Side-chain swaps in a minibinder against GDP-mannose pyrophosphatase

The target is a bacterial GDP-mannose pyrophosphatase.

Target sequence: MSVSINRRVPIHEGRVFRLFRENATLENGAAVDLDVIRHPGAAAMVPLINPDTVVMIHQYRHAVGGFLWEIPAGTLDPGETPLQCARRELTEETGFSAAAWRKMGEIIPLPGYSDERIHIFLATDLAPAQQDLDPDEILRVHWIPLDEALGMIRDGRIRDGKTICSLLMTERWFKSGGA

Starting binder sequence: SLSEAEAFFEMAKKFVGLSDEELKELKEIYAENKKKGNKDLDKYAYQLVMGEITFEEFKKLLQ

Predicted starting complex, target first:
């Protein structure tokens, strides 16, 4: 690879991510200053009560100034695998555990300035367990027909990128014979 | 098409263990509170499914 990092200056250490200023010489010889977020990674999951009904959350997101419709998700803890994170976050945010899990893929949501990777799972055979929200989490749990959720993507009520990707991956999985 | 109400009734039947008579009563209470726009309906539906409140408590909160 013909890219070199000349300098990496820590700018801010947040609760979840770290912000750096990096000077890099790119393949074309240009030296540029880039603001880069280093992220520990995340796991998200589509929890299905049955093939037709998804558990979603309606969560306050300060950065966008309101509530968004989302699948549950969270940041990996140190030493945690993506699957371990997905299991933990499902229960903490929704109160449901799941007995069956399938890796659906992963996305890179913001490659222009972050190395965050979101590992996406399908979770089935749900059962009630114990919700355990963090003090700064404001959300309500909903169970929404999958067809309705897909309609919400089309009419713009669902705008969260990982949620859109994951619901569409789930729809395609069923159409390809997963059902 | 499917509705959030139908999803709730399925989960209540599965996880709360309601009799057929109780399920009929649940559907009537839910429909009435949905029609009048009770903003706490979804919260109490979740609490019922999760076992945080009993069916009798659910009825008391919504009647």
């Amino acid at each position: 690879m013909s890219v070199s990092i000349n300098r990496r200056v820590p700018i801010h250490e947040g609760r979840v991510f770290r912000l750096f200023r990096e000077n890099a010489t790119l393949e074309n010889g240009a030296a540029v200053d880039l603001d880069v977020i280093r992220h520990p990674g995340a796991a998200a999951m589509v929890p299905l009560i049955n093939p037709d009904t998804v558990v979603m959350i309606h969560q306050y997101r300060h950065a966008v100034g309101g509530f968004l419709w989302e699948i549950p998700a969270g940041t990996l803890d140190p030493g945690e695998t993506p699957l371990q994170c997905a299991r933990r976050e499902l229960t903490e945010e929704t109160g449901f555990s799941a007995a069956a899990w399938r890796k659906m893929g992963e996305i890179i949501p913001l490659p222009g300035y972050s190395d965050e990777r979101i590992h996406i799972f399908l979770a089935t055979d749900l059962a009630p367990a114990q919700q355990d929200l963090d003090p700064d989490e404001i959300l309500r749990v909903h169970w929404i027909p999958l067809d309705e959720a897909l309609g919400m993507i089309r009419d713009g009520r669902i705008r969260d990128g990982k949620t859109i990707c994951s619901l569409l991956m789930t729809e395609r999985w069923f159409k390809s014979g997963g059902a | 098409s499917l509705s959030e109400a139908e999803a709730f009734f399925e989960m209540a039947k599965k996880f709360v263990g309601l009799s057929d008579e109780e399920l009929k009563e649940l559907k009537e209470i839910y429909a009435e509170n949905k029609k009048k726009g009770n903003k706490d309906l979804d919260k109490y539906a979740y609490q019922l499914v999760m076992g945080e409140i009993t069916f009798e408590e659910f009825k008391k909160l919504l009647q």

All structures and binding effects described here are predicted rather than measured.

The starting binder serves as the reference until a variant outranks it. The first swap, M50→K, replaces a helix 3 methionine that rests against target G95, F96 and P128. Predicted affinity falls sharply. No reliable bound arrangement emerges, probably because this largely nonpolar patch cannot compensate for burying a charge.

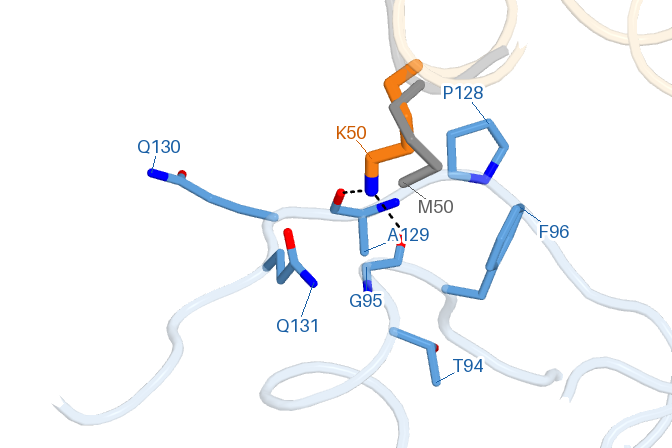
Binder M50→K near target G95, F96 and P128, with the old side chain gray, the new one orange and target residues blue. Dashes in these pictures mark polar contacts in a single prediction; the description keeps to bonds found in a majority of the models.

A7→R changes a helix 1 alanine that lies against target W143. The variant ranks far worse and cannot be placed with confidence. A space suited to a methyl group may not admit a long, charged arginine.

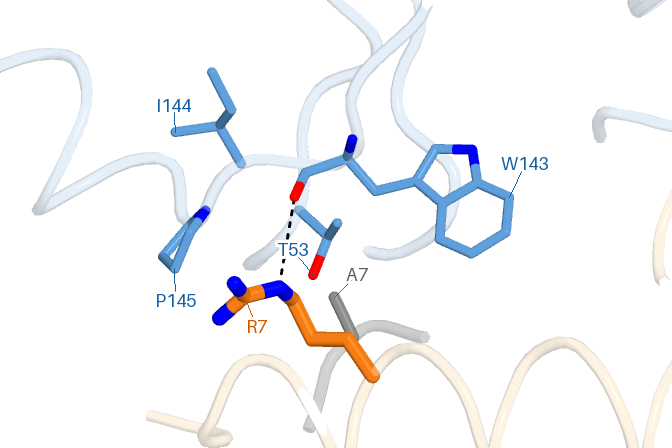
Binder A7→R near target T53, W143 and P145.

A7→K puts lysine at the same contact with target W143. This swap is predicted to diminish binding greatly. The complex is again uncertain, suggesting that a slimmer charged chain fits no better.

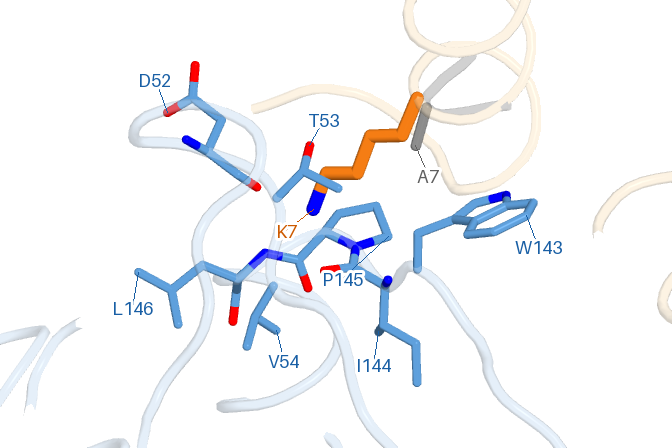
Binder A7→K, overlaid on the reference pose, near target T53, W143 and P145.

E4→S and F15→K together alter helix 1, where E4 hydrogen-bonds to target H142 and F15 contacts target A127 and P128. Predicted affinity drops steeply, with no dependable pose. The shorter side chain at position 4, the charge in place of a nonpolar ring, or both could be responsible.

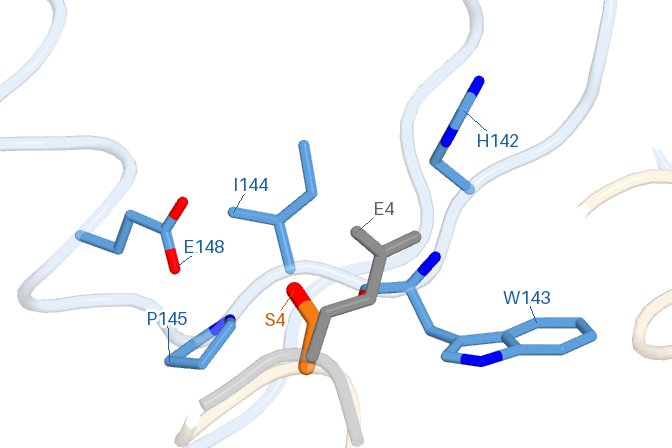
Binder E4→S, overlaid on the reference pose, near target H142, W143 and P145.

Y46→E replaces a helix 3 tyrosine that hydrogen-bonds to the backbone of target T94 and leans on target V141 and W143. The result ranks far worse, and its placement is unresolved. Glutamate presumably cannot substitute for a ring against these hydrophobic neighbors.

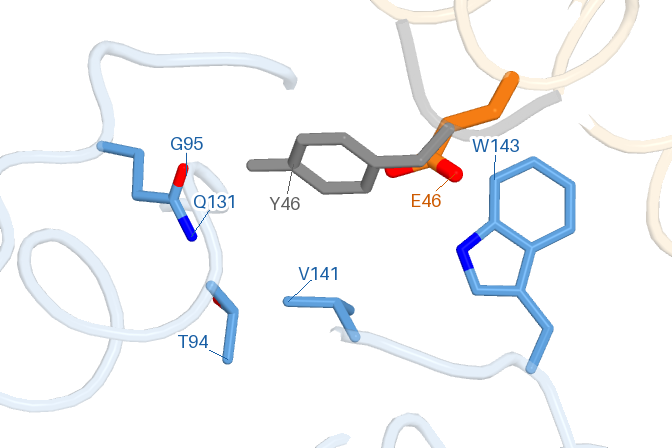
Binder Y46→E near target T94, V141 and W143.

Y46→F removes only that tyrosine's hydroxyl, while the accompanying E10→D shortens a helix 1 residue hydrogen-bonded to target N50. Predicted affinity falls. F46 keeps only target V141, and D10 has no stable partner. Either lost hydrogen bond may matter, as may the ring's lost contact with target W143.

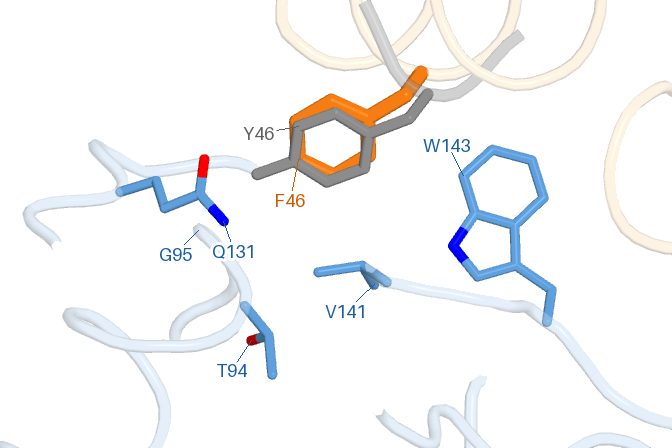
Binder Y46→F near target T94, V141 and W143.

L2→I changes a loop residue that only grazes target P145. The ranking is essentially unchanged, so the swap is not kept. I2 meets target D52 while binder A7 loses target W143, changes that may offset each other or simply matter little.

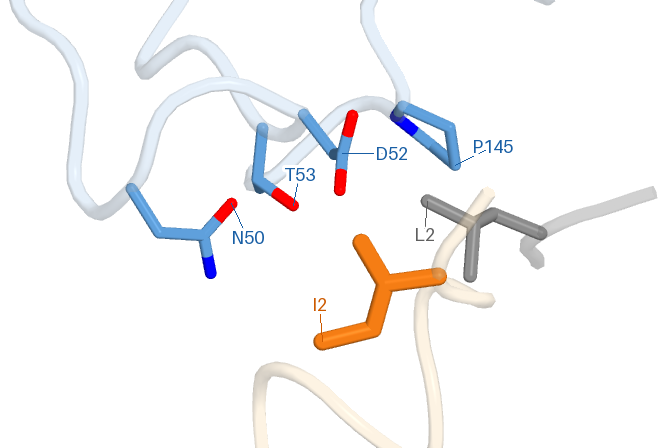
Binder L2→I near target D52 and P145.

F8→D replaces a helix 1 phenylalanine that sits against target W143. A large fall in predicted affinity follows, leaving no trustworthy model of the complex. A short, strongly hydrated carboxylate is probably a poor cover for the target's indole ring.

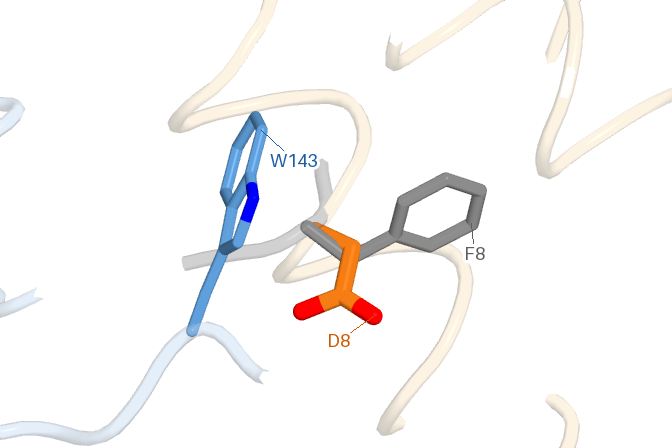
Binder F8→D beside target W143.

E4→L and A7→N alter the binder's hydrogen bond to target H142 and its methyl contact with target W143, respectively. The pair ranks far worse and yields no clear binding mode. Crowding at position 7 would agree with the earlier swaps there, but the leucine may also contribute.

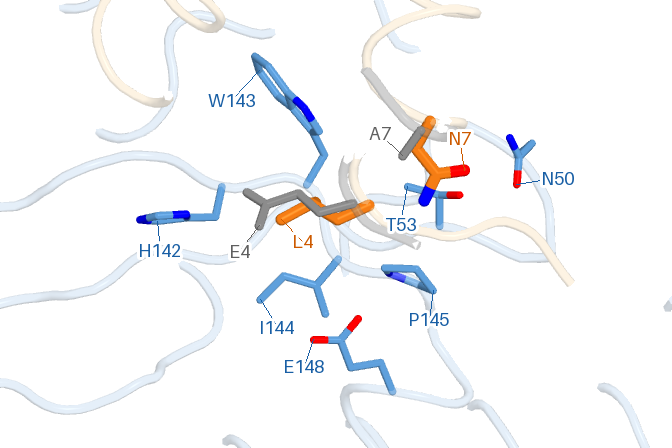
Binder E4→L and A7→N, overlaid on the reference pose, near target T53, H142 and W143.

A45→S and M50→L both lie in helix 3, where A45 brushes target W143 and M50 covers target G95, F96 and P128. Together they are predicted to diminish binding. Both new residues keep the same partners, while binder S1 gains target D147 and binder A7 loses target W143. These contacts do not clearly explain the decline.

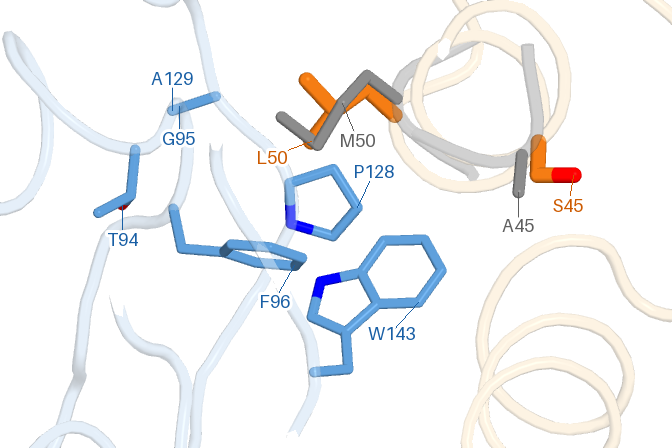
Binder M50→L and A45→S near target G95, F96, P128 and W143.

L2→N changes the loop residue that skims target P145, and V49→T changes a helix 3 contact with target W143. This variant ranks worse. N2 makes no lasting contact, and although T49 still reaches target W143, binder F8 no longer does. A hydroxyl may unsettle this hydrophobic cluster, though neither swap is tested alone.

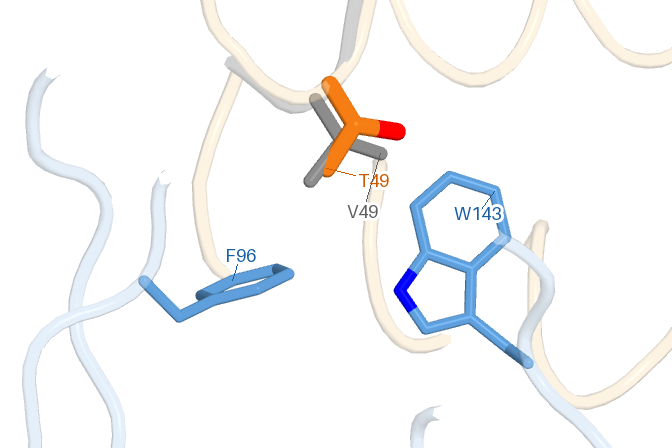
Binder V49→T near target F96 and W143.

E4→M and Y46→W replace the binder's hydrogen-bond partners for target H142 and the target T94 backbone. Predicted affinity falls. M4 lies against target W143 and P145, W46 retains target W143 but not V141, and binder A7 loses target W143. Both hydrogen bonds disappear, and the added nonpolar bulk apparently fails to compensate.

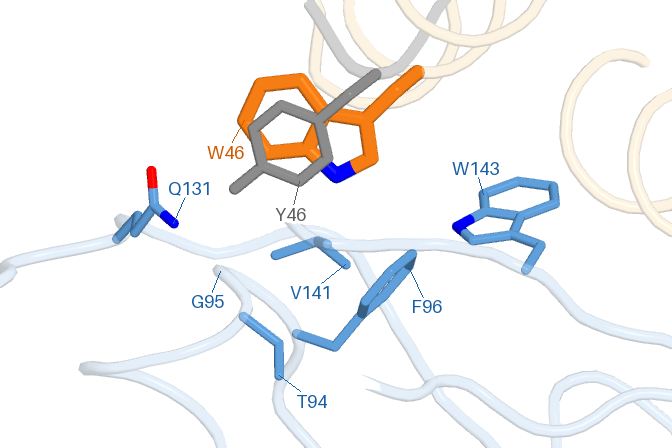
Binder Y46→W near target T94, V141 and W143.

F15→L puts a smaller, aliphatic side chain where the ring meets target A127 and P128. The variant ranks worse, and its bound geometry is uncertain. Hydrophobicity alone seems insufficient here, perhaps because leucine lacks the ring's reach and flat surface.

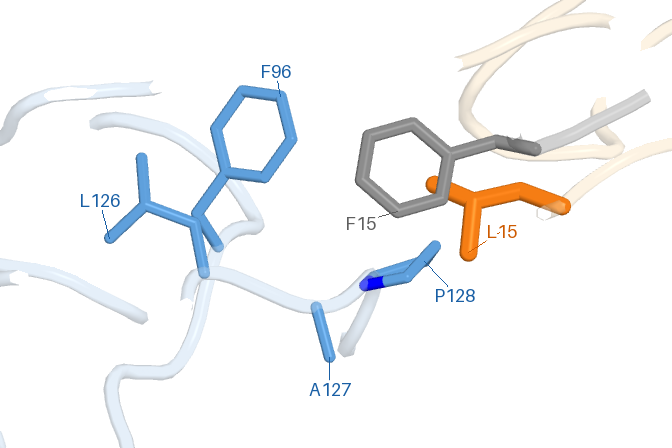
Binder F15→L near target F96, L126, A127 and P128.

F8→R replaces an aromatic contact with target W143, and D42→K reverses the charge of a helix 3 residue in marginal contact with target H142. Predicted affinity falls markedly, and no convincing pose is found. As with F8→D, losing the ring could suffice, but the lysine's share is unknown.

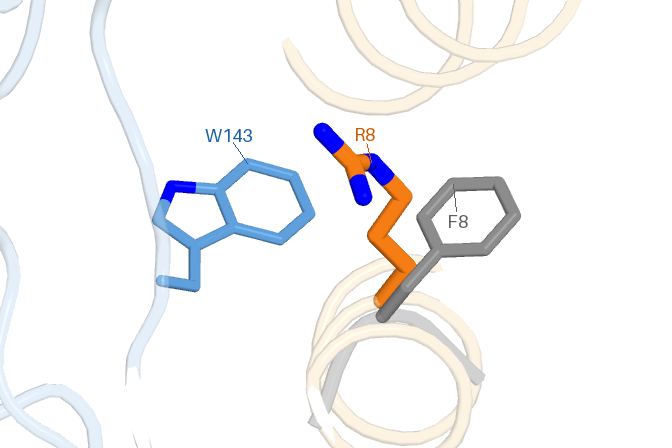
Binder F8→R beside target W143.

S3→A and E4→Q alter the start of helix 1, where S3 lightly touches target P145 and E4 hydrogen-bonds to target H142. Predicted affinity rises, and this variant becomes the reference. A3 settles against target P145, while Q4 hydrogen-bonds to the target W143 backbone and contacts both W143 and P145. Elsewhere, binder Y46 adds packing against target T94, binder V49 gains target F96, and binder A7 loses target W143. Glutamine's amide can both donate and accept hydrogen bonds, and alanine suits proline's nonpolar ring, so either swap may contribute.

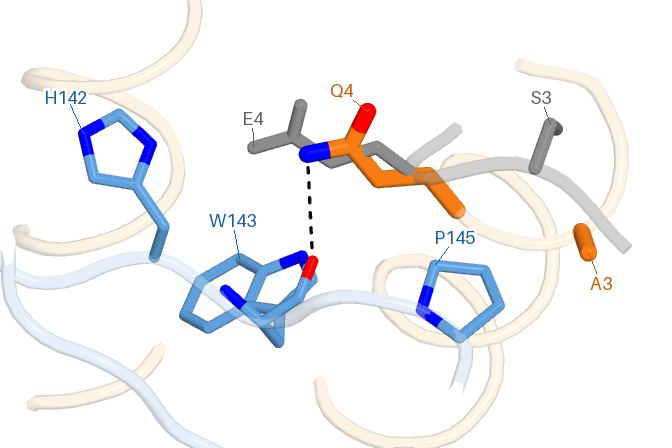
Binder E4→Q and S3→A near target H142, W143 and P145.

On this background, F15→W enlarges the ring that meets target A127 and P128. The swap is predicted to boost binding and joins the reference. W15 keeps both partners and adds target F96 and L126. Binder Q4 gains a hydrogen bond from its own backbone to target W143, while binder V49 loses target F96. The broader ring probably fills this patch more completely, consistent with the decline for leucine.

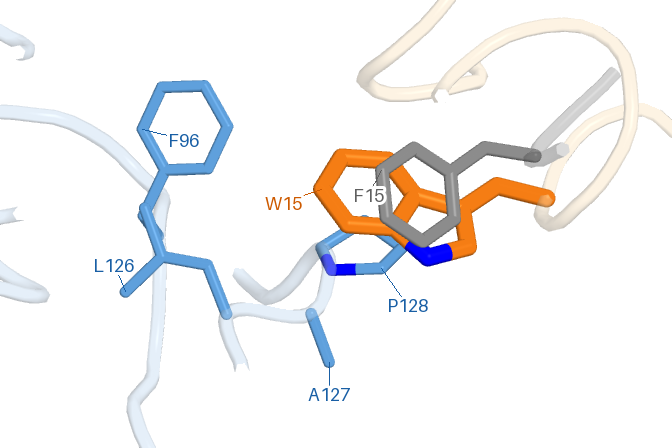
Binder F15→W near target F96, L126, A127 and P128.

A7→F replaces an alanine that, in the current reference, nestles against target I49 and T53. The variant ranks far worse, with no well-defined complex, and alanine stays. Since a hydrophobic ring fares as poorly as the charged replacements, size is the likeliest constraint.

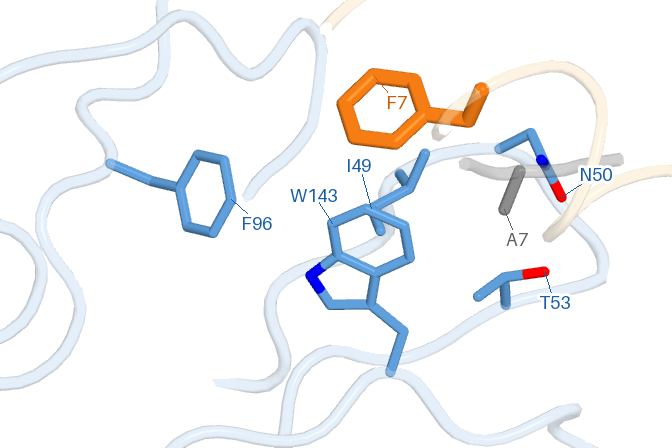
Binder A7→F near target I49, T53 and W143.

L2→D in the loop and D42→E in helix 3 change residues that have no persistent target contact in the current reference. The variant ranks better, and both swaps are kept. D2 remains unengaged, whereas E42 hydrogen-bonds to target H142. Glutamate's extra methylene plausibly supplies the needed reach, although a contribution from D2 cannot be excluded.

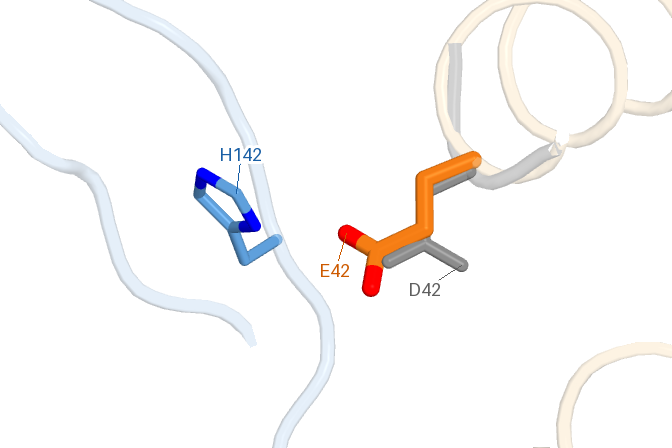
Binder D42→E beside target H142.

The best design overall carries L2→D, S3→A, E4→Q, F15→W and D42→E. It ranks far better than the starting binder, and its interface is predicted with confidence.

Final binder sequence: SDAQAEAFFEMAKKWVGLSDEELKELKEIYAENKKKGNKDLEKYAYQLVMGEITFEEFKKLLQ

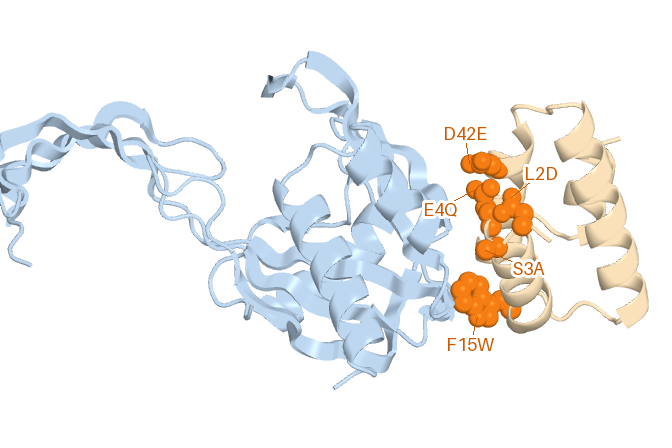
The final complex, with the target pale blue, the binder pale orange and side chains that differ from the start as orange spheres.

The predictions favor a binder whose helices 1 and 3 present a hydrophobic face to the target strands around W143 and F96. Binder F8, M11, A45, Y46 and V49 surround target W143, with M11 also reaching target I49 and F96. Position 46 appears best served by tyrosine, which combines ring packing with a hydrogen bond to the target T94 backbone. The target patch around F96 and P128 favors a large aromatic at binder position 15 and, among the residues tried, methionine at position 50. Position 7 favors a side chain as small as alanine.

Around this core, the favored design sets A3 against target P145 and hydrogen-bonds Q4 to the target W143 backbone, E10 to target N50 and E42 to target H142, although the evidence at these positions comes from paired swaps. The predictions disfavor bulk at binder position 7, a smaller side chain at 15, and charge in place of the hydrophobic residues at 8, 46 and 50.